Reading a minibinder interface on ribonuclease 3

The starting design is a 90-residue minibinder that rests its second and third helices against the double-stranded RNA-binding domain of ribonuclease 3 from Shewanella putrefaciens. All structures and outcomes here are computed, with no experimental confirmation.

Target sequence: DAKTLLQEYLQGLKKPLPDYQVINIEGDAHDQTFTVECRIEDLSQSVIGVASSRRKAEQIAAAQVLELLKK

Starting design: SRFRRAFLRAARSGNLRRVIRLIIRQVRRIQRLKREKGGEARDQAERMFDELQRSIAAAAKIEAEVLAAVKAVKIPAEAVPLEEEDDDDQ

The two are predicted to dock like this:
Amino acid sequence: DAKTLLQEYLQGLKKPLPDYQVINIEGDAHDQTFTVECRIEDLSQSVIGVASSRRKAEQIAAAQVLELLKK
Amino acid sequence: SRFRRAFLRAARSGNLRRVIRLIIRQVRRIQRLKREKGGEARDQAERMFDELQRSIAAAAKIEAEVLAAVKAVKIPAEAVPLEEEDDDDQ
Repeated sequence: DAKTLLQEYLQGLKKPLPDYQVINIEGDAHDQTFTVECRIEDLSQSVIGVASSRRKAEQIAAAQVLELLKK
Repeated sequence: SRFRRAFLRAARSGNLRRVIRLIIRQVRRIQRLKREKGGEARDQAERMFDELQRSIAAAAKIEAEVLAAVKAVKIPAEAVPLEEEDDDDQ
């Protein structure tokens, strides 16, 4: 669970938790596409996740943030 | 693909507003295709969505490479100028 891992990683470094925002939703109720922005203090640019649900989009964004933070 | 090239160019330039704009525009195109009748339109929408995901992942990888290079150089403590100066001479 990338969101949980990212939260635990930042807490271990005593940094603020990630800020997730839905910036766009397209499609009807049965076939939606969510665009989510994940922002953390350590990165100057947001990381974007796109998926069929808010939760999936957040997980994708979090996974990409973890990639950026781990060497 | 024309989208991927424009998207990665925006990502390399650090223009987050353009990156987000390009994503939303592509998502709208994909959703329009899903509303059309026929399996060919649905197959194209799926290919466009896959390309969008790969483009986003590629942009994140570019950012990671820049961040690693900055850490290896160690950014000087002096302020970042408002610049202007874009010469590379000594």

The binder's second helix lies across the target's strands. Its Ile20, Ile23, Ile24 and Val27 cover a patch formed by target Ile23, Asn24, Glu26, Thr33 and Ile48, while its Arg28 and Lys34 form salt bridges with target Glu26 and Asp31. The third helix gathers Phe49, Gln53 and Ile56 around target Val50, then meets a target helix at Gln64 and Leu68. Each variant is built on and compared with the baseline, the best design so far.

Q: What does Arg35→Tyr do to target engagement?

A: Predicted engagement is far weaker. Arg35 only grazes target Asp28, and the variant has no reliable pose. A positive charge may suit this acidic loop better than an aromatic ring, though so light a contact hardly explains the drop.

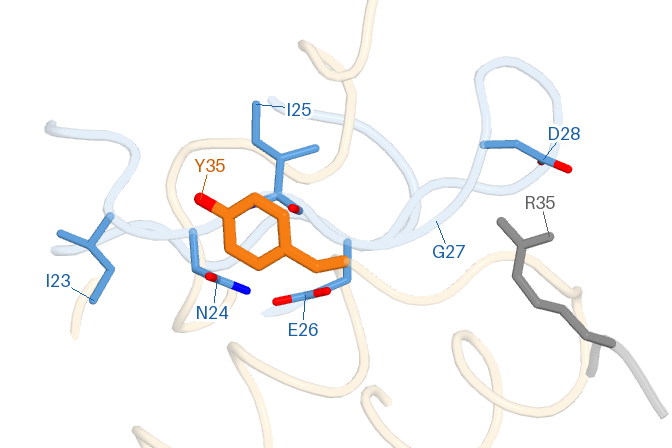
Arg35→Tyr on the baseline pose near target Glu26 and Asp28, with the old side chain gray, the new one orange and the target blue. Throughout, dashed lines are the polar contacts of just the one model drawn; the text follows the consensus of the predictions, so the two can differ.

Q: Would one expect Ile20→Val + Glu63→Asp to bind less well than the baseline?

A: Yes, much weaker binding is expected. Binder Ile20 rests on target Ile23 and Ile48, and Glu63 on target Leu68. Each mutation removes a carbon, which may loosen both helices, but the pose is uncertain and their effects cannot be separated.

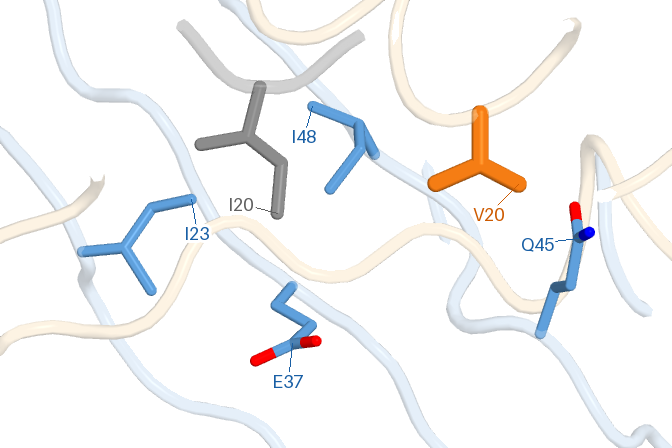
Ile20→Val on the baseline pose, beside target Ile23 and Ile48.

Q: Which way does Gln31→Ser + Lys61→Glu shift affinity?

A: Upward: predicted affinity rises, and this becomes the baseline. Gln31 lies against target Glu26 and Gly27 and hydrogen bonds to Thr33 and the Asp31 backbone, whereas serine merely brushes the first two. Position 61 has no lasting contact before or after. The contacts do not explain the gain, and neither mutation can take sole credit.

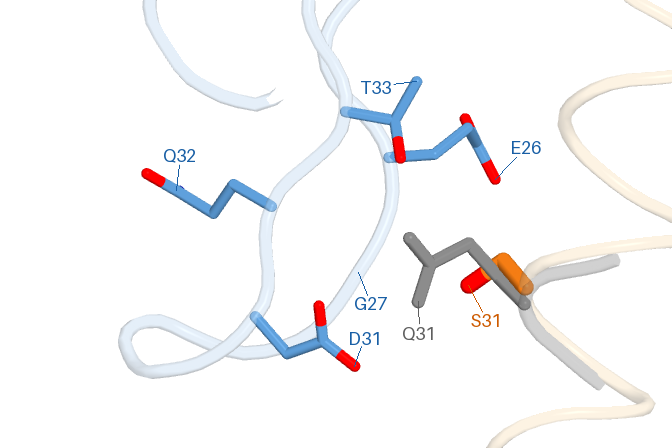
Gln31→Ser near target Glu26, Gly27, Asp31 and Thr33.

Q: Does Ala60→Leu + Glu63→Asp strengthen the binder's hold?

A: No, the modelled hold is far weaker. Ala60 sits lightly by target Gln64 and Leu68, and Glu63 leans on that leucine. Added bulk at 60 may crowd the target helix while aspartate falls short of it, but there is no dependable pose to check.

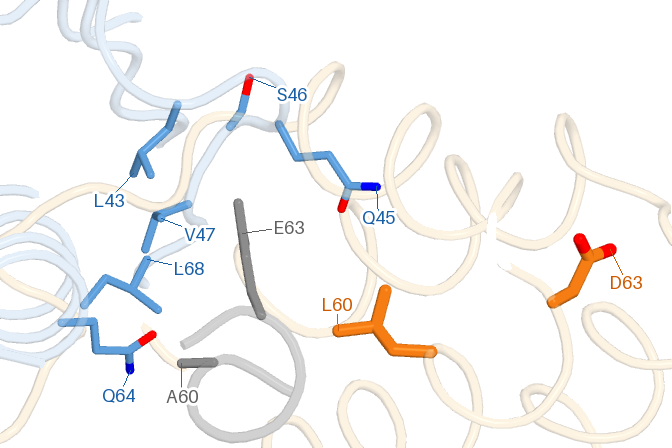
Ala60→Leu + Glu63→Asp on the baseline pose, near target Gln64 and Leu68.

Q: How does Gln53→Glu affect target engagement?

A: Engagement is predicted to fall sharply. Gln53 hydrogen bonds to the backbone of target Val50, and the variant cannot be placed with confidence. Glutamate has a similar shape but lacks the amide's hydrogen bond donor, so it may leave an unpaired charge against that backbone.

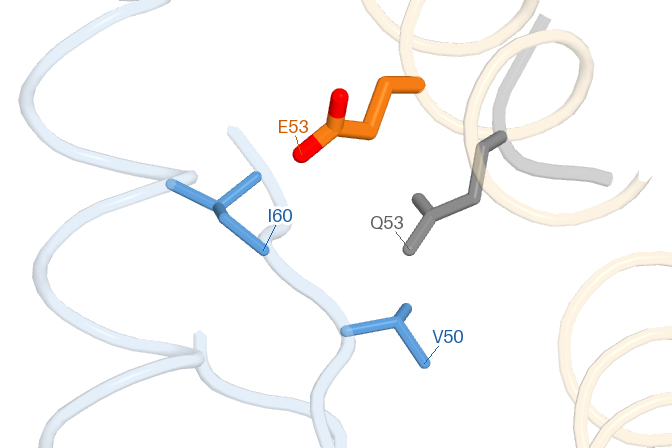
Gln53→Glu with target Val50 and Ile60.

Q: Should Arg35→Glu + Glu78→Thr bind less well than the baseline?

A: Yes, far weaker binding is predicted, with no clear pose. Glu78 is in a binder loop without steady contact, while Arg35 skims target Asp28, which glutamate could repel. Both variants lacking Arg35 fare badly, suggesting that its charge helps, though this pair does not isolate it.

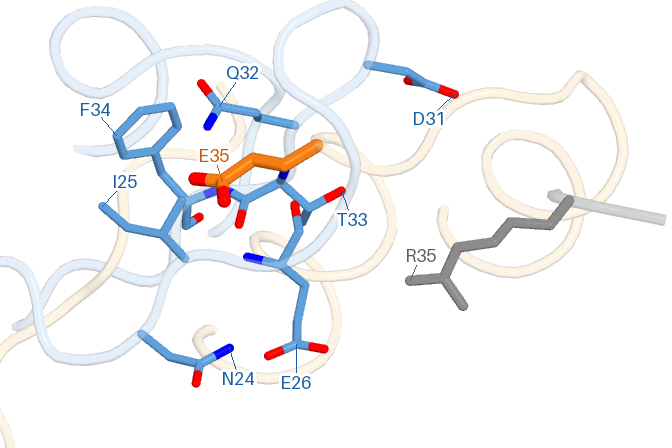
Arg35→Glu on the baseline pose, near target Glu26 and Asp31.

Q: In which direction does Ile56→Asn move affinity?

A: Downward: computed affinity drops steeply, and the pose becomes unreliable. Ile56 makes a hydrophobic contact with target Val50. Asparagine is probably a poor substitute because its amide would give up water without finding a partner in the valine side chain.

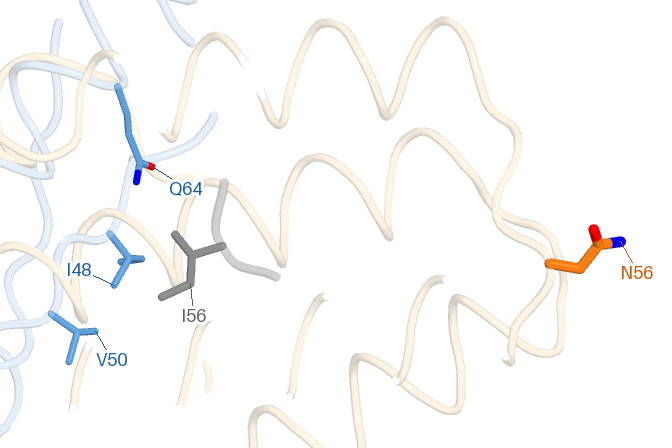
Ile56→Asn on the baseline pose, beside target Ile48 and Val50.

Q: Does Arg28→Asn tighten the grip on the target?

A: No, the predicted grip weakens. Asparagine still touches target Glu26, and binder Ser31 now settles against that residue too, but arginine's salt bridge is gone. Contact alone apparently cannot replace the charge pair.

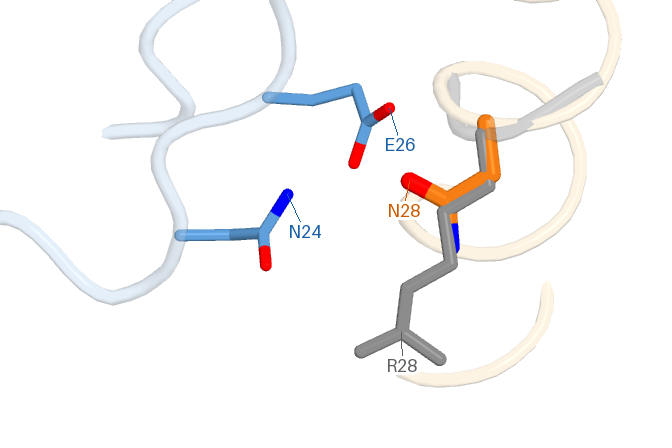
Arg28→Asn with target Asn24 and Glu26.

Q: What follows for target engagement from Glu63→Asn?

A: Much weaker engagement is predicted. Glu63 lies against target Leu68, and the variant finds no convincing pose. Asparagine is both shorter and neutral, so lost reach, lost charge or both may be responsible.

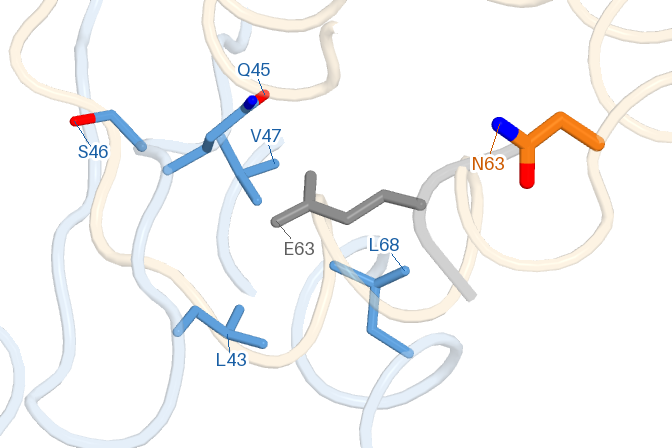
Glu63→Asn on the baseline pose, near target Gln45 and Leu68.

Q: Is Leu67→Gln predicted to bind less well than the baseline?

A: No, better binding is expected, and this is the new baseline. Leu67 scarcely reaches target Leu43 and Leu68, whereas glutamine hydrogen bonds to target Ser44. Binder Leu16 also comes to rest on target Gln45. A polar partner for this loop seems more useful than a loosely placed hydrophobic group.

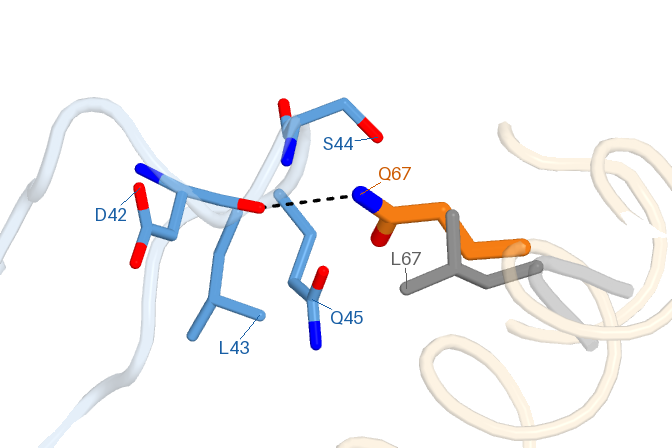
Leu67→Gln near target Leu43 and Ser44, with the old binder laid onto the new pose.

Q: Which way does Arg28→Tyr + Lys34→Arg take affinity?

A: Far downward, by prediction, leaving no trustworthy pose. The original residues form salt bridges with target Glu26 and Asp31. Tyrosine removes one charge, echoing the asparagine at 28, while arginine keeps the other in a different shape. Either could contribute.

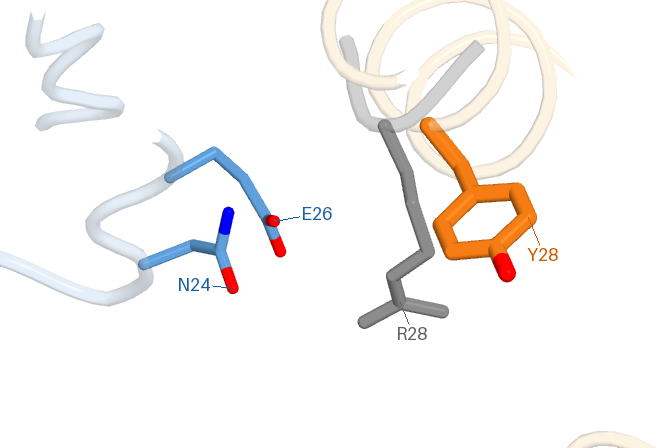
Arg28→Tyr on the baseline pose, beside target Asn24 and Glu26.

Q: Does Lys34→Asn + Gln67→Tyr give a firmer hold?

A: No, the computed hold is much weaker, and the pose is uncertain. Asparagine cannot keep the salt bridge to target Asp31, and tyrosine may be too bulky to reproduce glutamine's hydrogen bond to target Ser44. Each mutation's share is unknown.

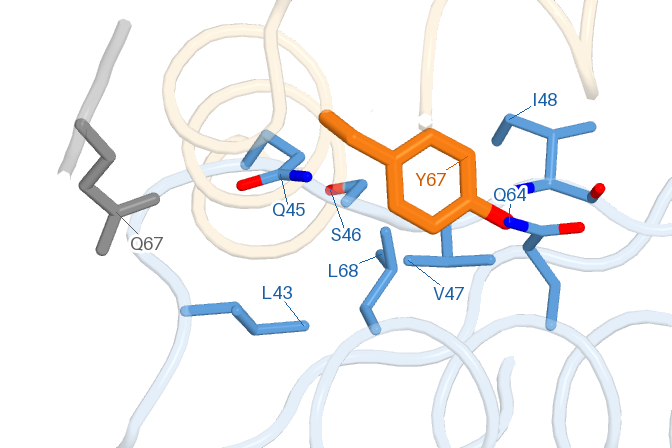
Gln67→Tyr on the baseline pose, near target Leu43, Gln45 and Leu68.

Q: What does Leu16→His mean for target engagement?

A: Predicted engagement is far stronger, making this the baseline. Leucine simply rests on target Gln45. Histidine lies against both Gln45 and Ser46 and hydrogen bonds to the serine's backbone and side chain, while binder Gln67 gains packing against target Ser44. The ring probably helps by offering a flat surface and polar nitrogens together.

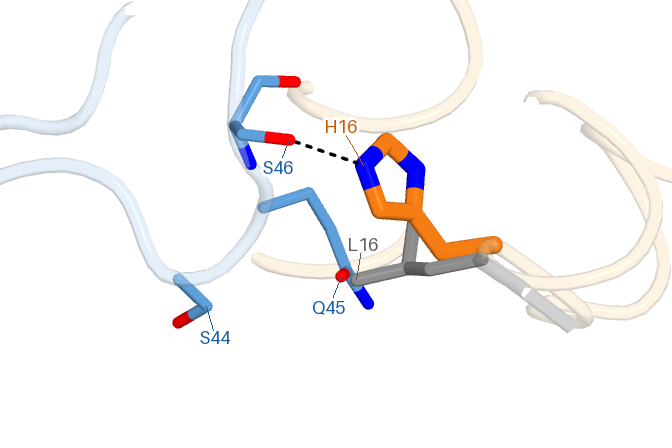
Leu16→His with target Ser44, Gln45 and Ser46.

Q: Would His16→Arg be expected to bind less well than the baseline?

A: No, comparable binding is expected, and histidine stays. Arginine loses the packing on target Ser46 but still hydrogen bonds to its backbone and side chain and touches Gln45. Binder Ile20 also gains contact with target Ile23. The hydrogen bonding, which leucine's side chain cannot supply, seems to matter more than the ring.

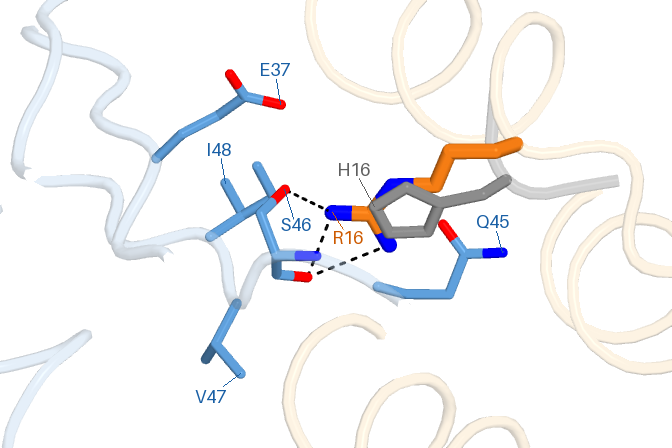
His16→Arg with target Gln45 and Ser46.

Q: Where does Glu61→Asn + Glu63→Asp send affinity?

A: Downward: modelled affinity drops. In this baseline, Glu61 rests on target Leu68 and forms a salt bridge with Lys71, while Glu63 now lies against target Gln45. Asn61 makes only a hydrogen bond to Lys71, Asp63 hardly reaches Gln45, and binder Gln67 loses its packing on target Ser44. Shortening either side chain could be the cause.

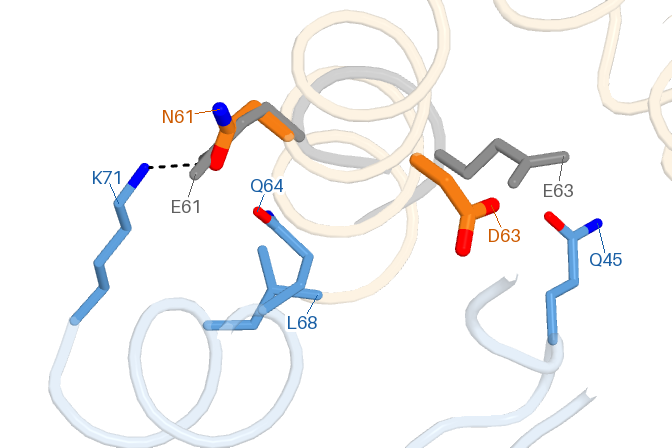
Glu61→Asn + Glu63→Asp with target Gln45, Leu68 and Lys71.

Q: Does Glu61→Gln strengthen the hold on the target?

A: No, predicted binding stays roughly level, and the baseline stands. Glutamine keeps the contact with target Leu68 but gives up the salt bridge to Lys71, suggesting that this charge pair adds little.

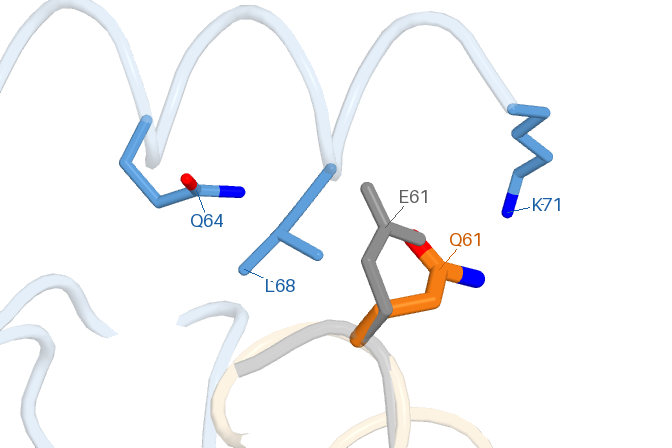
Glu61→Gln with target Leu68 and Lys71.

Q: What is the consequence of Glu63→Asp for target engagement?

A: Weaker engagement is predicted. Aspartate still meets target Gln45, but binder Ile56 loses contact with target Val50. A shorter side chain, less suited to helices, may shift how the third helix sits. This mutation could account for the loss when paired with Glu61→Asn, though it need not explain the larger drops on earlier baselines.

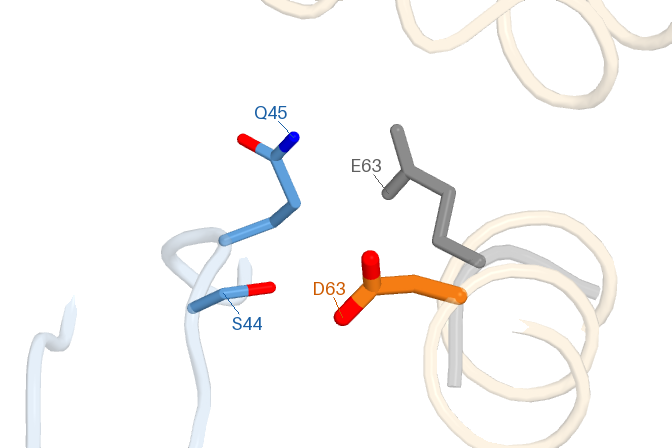
Glu63→Asp with target Ser44 and Gln45.

Q: Should one expect Glu61→Arg to bind less well than the baseline?

A: No, similar binding is expected, and glutamate stays. Arginine loses the salt bridge to target Lys71 but still leans on Leu68. With negative, neutral and positive residues faring alike, charge appears unimportant here.

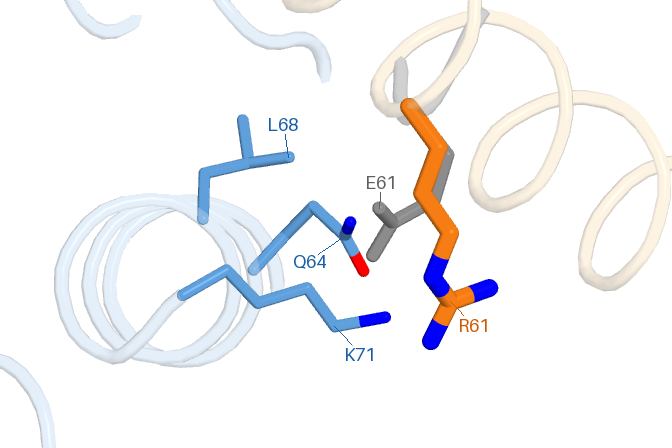
Glu61→Arg with target Gln64, Leu68 and Lys71.

The best design overall carries Leu16→His + Gln31→Ser + Lys61→Glu + Leu67→Gln. It is predicted to bind far better than the start, with a confidently modelled interface.

Final design: SRFRRAFLRAARSGNHRRVIRLIIRQVRRISRLKREKGGEARDQAERMFDELQRSIAAAAEIEAEVQAAVKAVKIPAEAVPLEEEDDDDQ

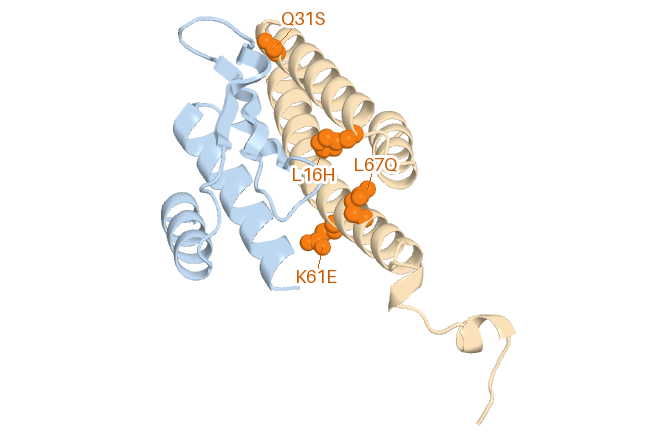
The final complex, with the target pale blue, the binder pale orange and side chains that differ from the start as orange spheres.

The predictions favor a hydrophobic center with polar partners around it. Binder Ile20, Ile23, Phe49 and Ile56 cover target Ile48 and Val50, with Gln53 supplying an amide for the Val50 backbone. Along target Ser44 to Ser46, they favor hydrogen bonding side chains over leucine: histidine or arginine at binder position 16, and glutamine at 67. Facing target Glu26, Asp28 and Asp31, they favor keeping the positive Arg28, Arg35 and Lys34, although Lys34 is never changed alone.

Binder position 63 does best with glutamate, while 61 accepts long side chains regardless of charge. The changes to avoid, by these predictions, are shortening Glu63, putting a polar group at 56 or an acid at 53, and stripping positive charge from the helix that faces the target's acidic loop.